# Side-chain choices in a minibinder for an SRPBCC family protein

How should a helical binder cover a surface where greasy side chains lie beside exposed loop backbone and charged lysines? That was the problem posed by this site on an SRPBCC family protein from a Deltaproteobacteria bacterium.

The target sequence: MAQASRSVTVNVPPEKMFDVIVDYEKYPEFLPEVKKVKIEAGQGSIKEVTYTVDIKAKVINYTLKHTAERPNKLSWTMIKGEMMKGNDGSWVLKAGTQPGTTDATYTIDLKLSSLVPGFIEKALAEQSLPGLLTNFKNRAEKLNPKNA

The starting minibinder, 77 residues long: SKAERLIKEYKKLAKKLLGLGISDEQKEDLEMLSIMFGQFVDIVKNSDSPVRKQTAINVMEALVKKLREAVEAKEAQ

All structures and binding outcomes here were computed, and none was measured. Each design was compared with the reference, the best design up to that point, beginning with the starting sequence.

1. Glutamate in place of Arg52 and glycine in place of Ala62, both in binder helix 3, left predicted binding unchanged. The arginine had only grazed target Gln127, and the alanine target Phe119 and Ile120. Neither replacement held a steady contact, but there was apparently little to lose. The reference stayed.

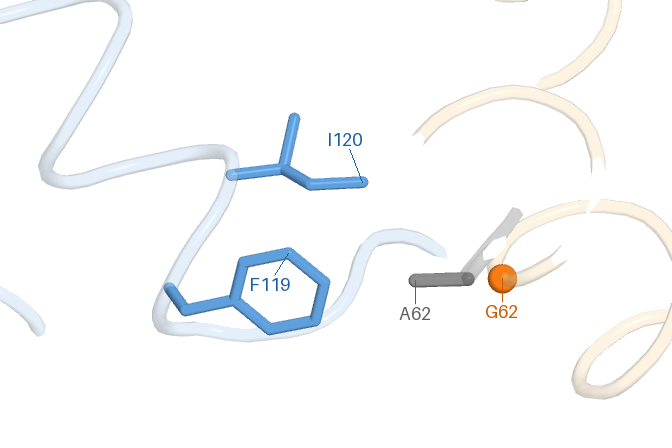
Glycine in place of Ala62 near target Phe119 and Ile120, with the old side chain gray, the new orange and target residues blue. Each close-up shows one of several predicted models, with close polar atoms joined by dashes; the text goes by what most predictions agree on, which may be fewer bonds.

2. Glutamate in place of Asp29 and alanine in place of Ile35, in helix 2, reduced predicted binding. The aspartate had formed a salt bridge with target Lys85, hydrogen-bonded to Ser114 and touched Leu115, while the isoleucine had covered target Ile55 and Ala57. This design could not be placed reliably on the target, so neither substitution could be singled out, and both were dropped.

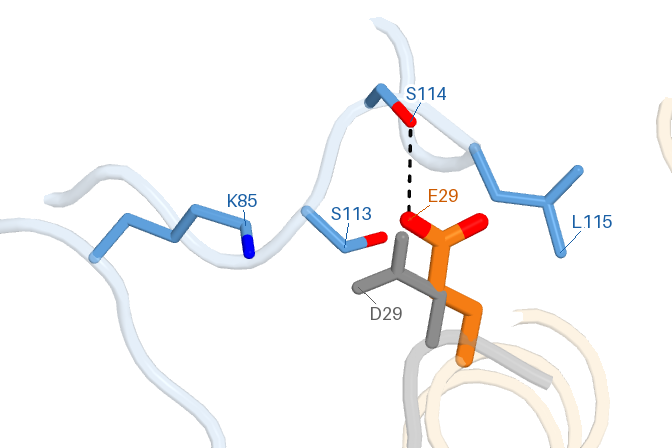
Glutamate in place of Asp29, with target Lys85, Ser114 and Leu115.

3. Alanine in place of Leu33, in helix 2, gave a large predicted gain. The leucine had rested against target Leu115, whereas alanine only skimmed that loop. Elsewhere, binder Leu30 reached target Leu115, binder Leu63 met target Val116, and binder Gln39 hydrogen-bonded to the backbone of target Ile55, although binder Ile35 lost touch with that residue. Removing bulk probably let the loop settle against the helices. This became the reference.

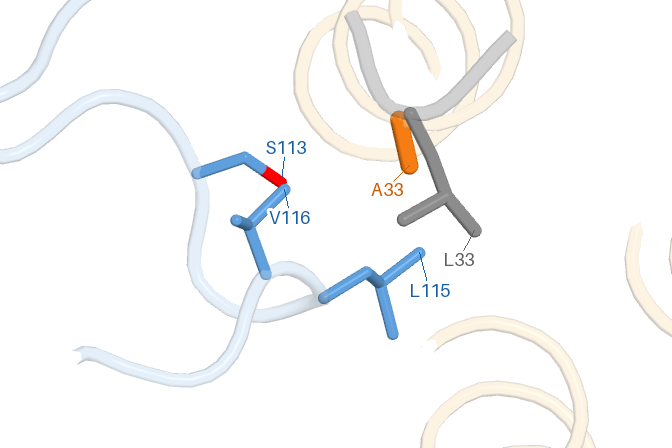
Alanine in place of Leu33, beside target Ser113, Leu115 and Val116.

4. With glutamate in place of Asp29 and leucine in place of Ala33, predicted binding was greatly reduced. Glutamate kept the bonds to target Lys85 and Ser114 but lost Ser113 and Leu115. The leucine met target Leu115 again, while binder Leu30 lost it and binder Glu28 left target Met83. Restoring leucine could have explained the loss alone, leaving glutamate's share uncertain. Neither was kept.

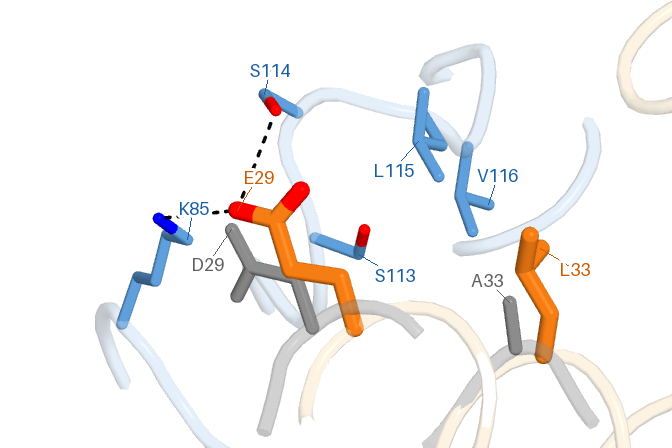
Glutamate in place of Asp29 and leucine in place of Ala33, with target Lys85 and Ser113 through Val116.

5. Glutamate in place of Ala62 and methionine in place of Leu63, in helix 3, brought a predicted loss. Position 62 still touched target Phe119, but methionine retained only target Ile120, giving up Val116. Either poorer packing or a charge beside a hydrophobic patch might have been responsible. The reference stood.

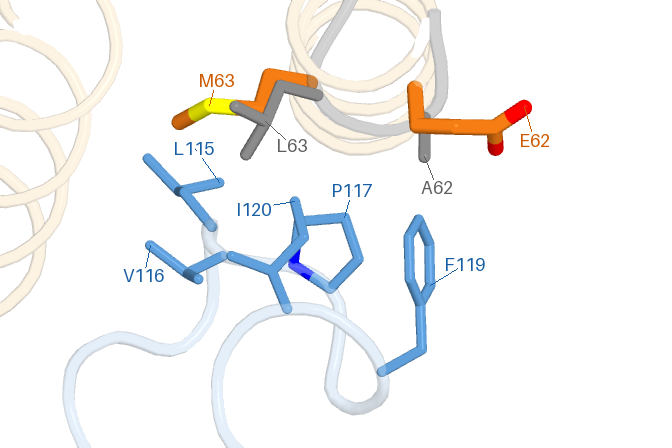
Glutamate in place of Ala62 and methionine in place of Leu63, near target Val116, Phe119 and Ile120.

6. Arginine in place of Asp29 sharply reduced predicted binding and was discarded. No dependable bound arrangement emerged. A long, positive side chain presumably suited neither target Lys85 nor the close hydrogen bonding that aspartate had made with target Ser113 and Ser114.

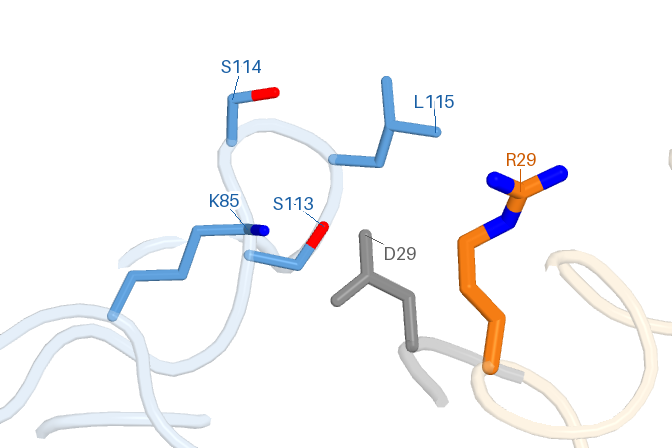
Arginine in place of Asp29, with target Lys85 and Ser113 through Leu115.

7. Leucine in place of Ala70, in helix 3, caused a large predicted loss. Alanine had scarcely reached target Leu115, and leucine pressed against it. The added bulk may have hindered the loop's seating, though the contacts alone did not explain the loss. Alanine stayed.

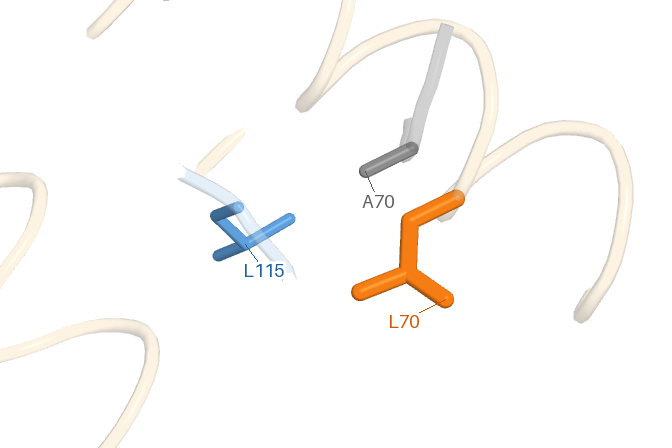
Leucine in place of Ala70, beside target Leu115.

8. Asparagine in place of Leu17, in helix 1, and methionine in place of Ile35 made no appreciable difference to predicted binding. Position 17 remained at the fringe of target Leu115, and methionine preserved the contact with target Ala57. Binder Leu67 gained target Leu115, perhaps offsetting contacts lost at target Leu112 and Ile55. Neither substitution was carried forward.

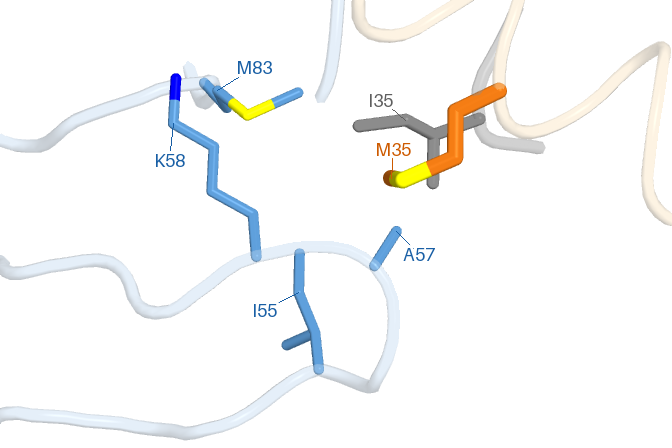
Methionine in place of Ile35, near target Ile55, Ala57, Lys58 and Met83.

9. Arginine in place of Glu31, in helix 2, with isoleucine in place of Ala62, strongly reduced predicted binding. Arginine still lay against target Met83 but forfeited the salt bridge to target Lys58. Isoleucine added contact with target Ile120 as binder Leu63 lost it. Charge reversal was a plausible cause but was not isolated, and the pair was dropped.

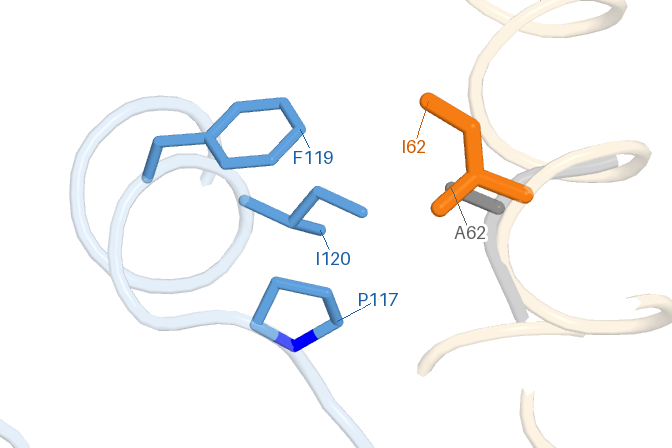
Isoleucine in place of Ala62, with target Pro117, Phe119 and Ile120.

10. Lysine in place of Glu25 and phenylalanine in place of Glu28, in helix 2, produced a large predicted loss. Binder Glu25 had paired with target Lys85, and binder Glu28 had hydrogen-bonded to the backbone of target Met83. The new complex was too uncertain to interpret, but lysine could have repelled Lys85, and a phenyl ring could not supply that hydrogen bond. Both glutamates stayed.

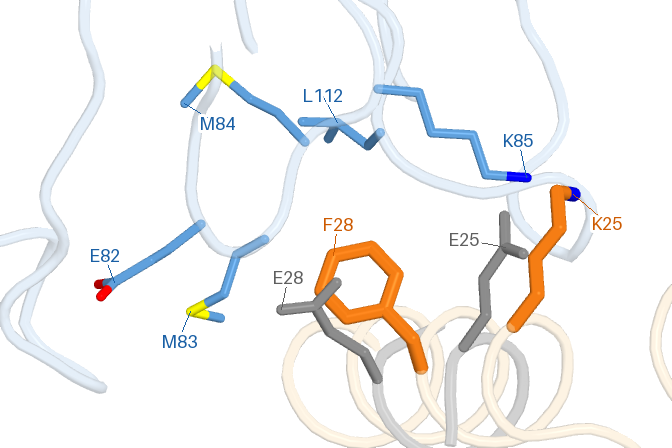
Lysine in place of Glu25 and phenylalanine in place of Glu28, near target Glu82 through Lys85.

11. With aspartate in place of Ala70, predicted binding was reduced. The new side chain contacted target Leu115, while binder Asp29 lost its contact there. Like leucine, aspartate was larger than alanine, suggesting limited room whatever the polarity. The reference held.

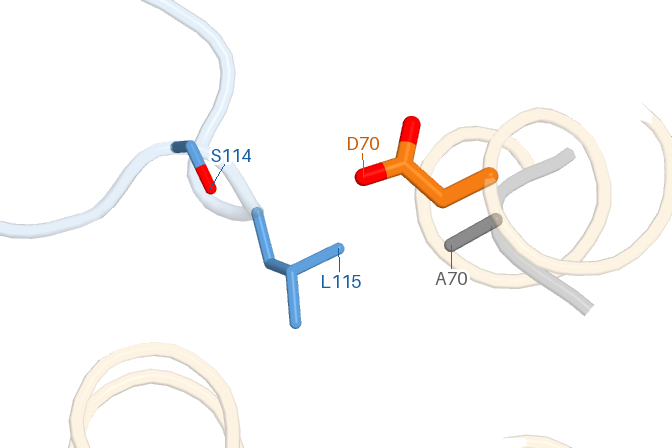
Aspartate in place of Ala70, beside target Ser114 and Leu115.

12. Leucine in place of Met36 and lysine in place of Gln39, both in helix 2, greatly improved predicted binding. Leucine kept target Val116 and Leu124 but lost Leu112, and lysine gave up the hydrogen bond to target Ile55 without finding a stable partner. The contacts did not explain the gain, though the less flexible leucine may have fitted better. Both substitutions entered the reference.

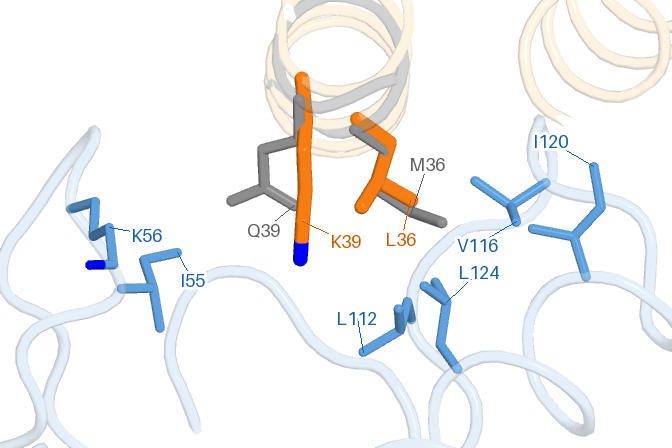
Leucine in place of Met36 and lysine in place of Gln39, with target Ile55, Leu112, Val116 and Leu124.

13. Glutamine in place of Glu25 left predicted binding essentially unchanged. The salt bridge with target Lys85 faded to a glancing contact, so it seemed dispensable, perhaps because binder Asp29 also paired with that lysine. The reference kept glutamate.

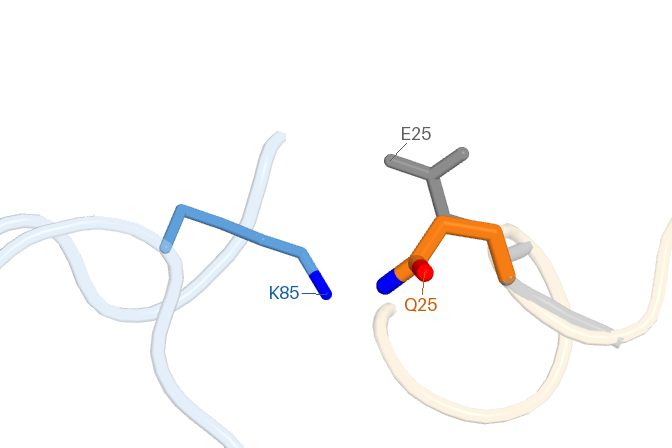
Glutamine in place of Glu25, beside target Lys85.

14. Isoleucine in place of Leu36 and phenylalanine in place of Val59, the latter in helix 3, yielded a predicted gain. Isoleucine recovered target Leu112 while holding Val116 and Leu124. Where valine had touched only target Ile120, the ring also reached Phe119 and Ala123. Binder Lys39 and Phe40 gained target Leu124 and Ile120, respectively. Broader hydrophobic coverage probably helped, though neither substitution could be credited alone. This became the reference.

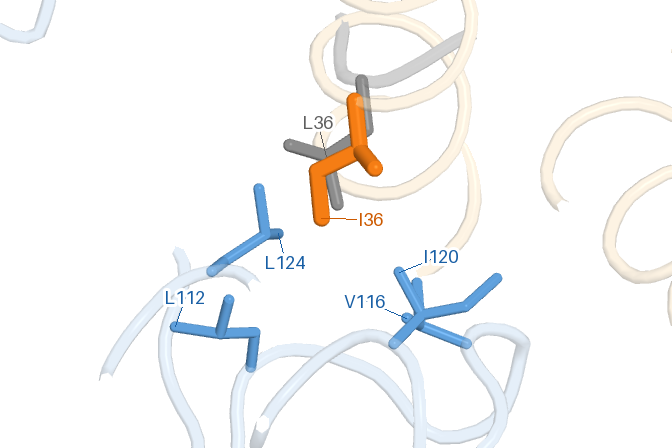
Isoleucine in place of Leu36, among target Leu112, Val116, Ile120 and Leu124.

15. With serine in place of Ala33, predicted binding was about the same. Serine lay against target Leu115 as alanine had, suggesting that a small side chain fitted even when polar. Alanine was retained.

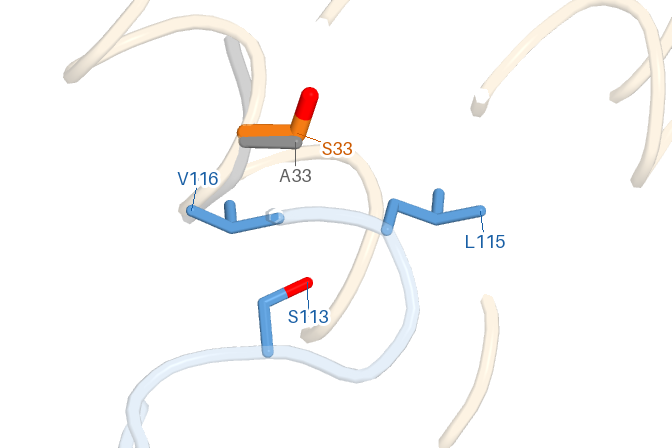
Serine in place of Ala33, with target Ser113, Leu115 and Val116.

16. Arginine in place of Ala33 led to a large predicted loss and was not kept. It reached target Val116 as well as Leu115, but binder Asp29 and Leu30 both lost Leu115, and the hydrogen bonding between binder Asp29 and target Ser113 shifted. As with leucine here, bulk appeared to hold the loop away from its other partners.

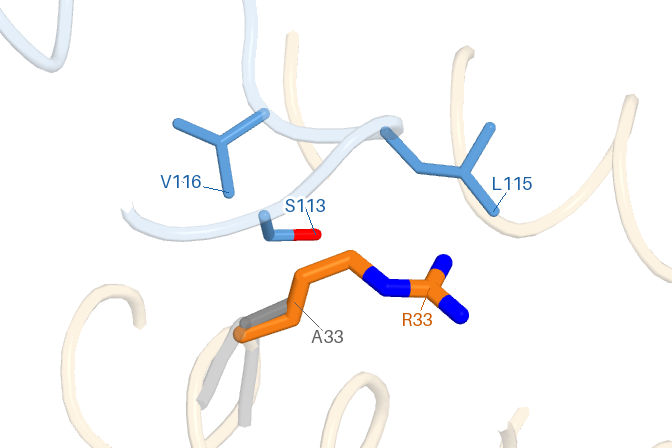
Arginine in place of Ala33, with target Ser113, Leu115 and Val116.

The best overall was design 14, with predicted binding greatly improved over the start. It carried alanine in place of Leu33, isoleucine in place of Met36, lysine in place of Gln39 and phenylalanine in place of Val59.

Its sequence: SKAERLIKEYKKLAKKLLGLGISDEQKEDLEMASIIFGKFVDIVKNSDSPVRKQTAINFMEALVKKLREAVEAKEAQ

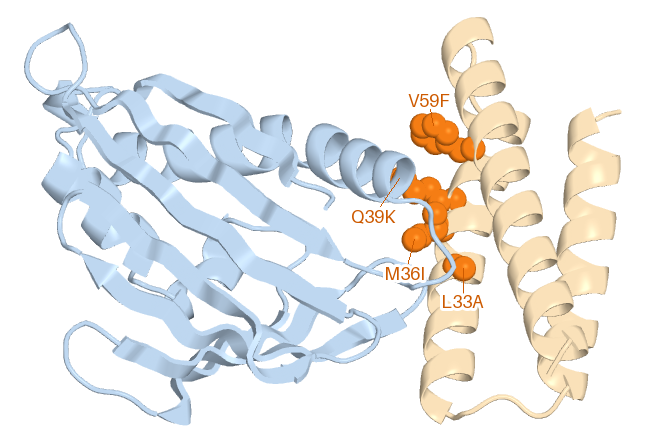
The whole final complex, with the target pale blue, the binder pale orange and side chains differing from the start as orange spheres.

What, then, did this target want from a binder? The predictions favored acidic side chains on helix 2, with binder Asp29 engaging target Lys85 and the serines of the nearby loop, and probably binder Glu31 facing target Lys58. Binder position 25 tolerated a neutral amide. They also favored a hydrophobic face, with binder Met32, Ile36, Phe40, Phe59 and Leu63 covering target Met83 and the patch from Leu112 to Leu124.

Beside target Leu115, the predictions favored small binder residues: alanine or serine at 33, and alanine at 70. The things to avoid were bulk at those two positions, even when it added contacts, and positive charge at 29. The same caution about charge probably applied at 25 and 31, although those reversals were tested only alongside other substitutions.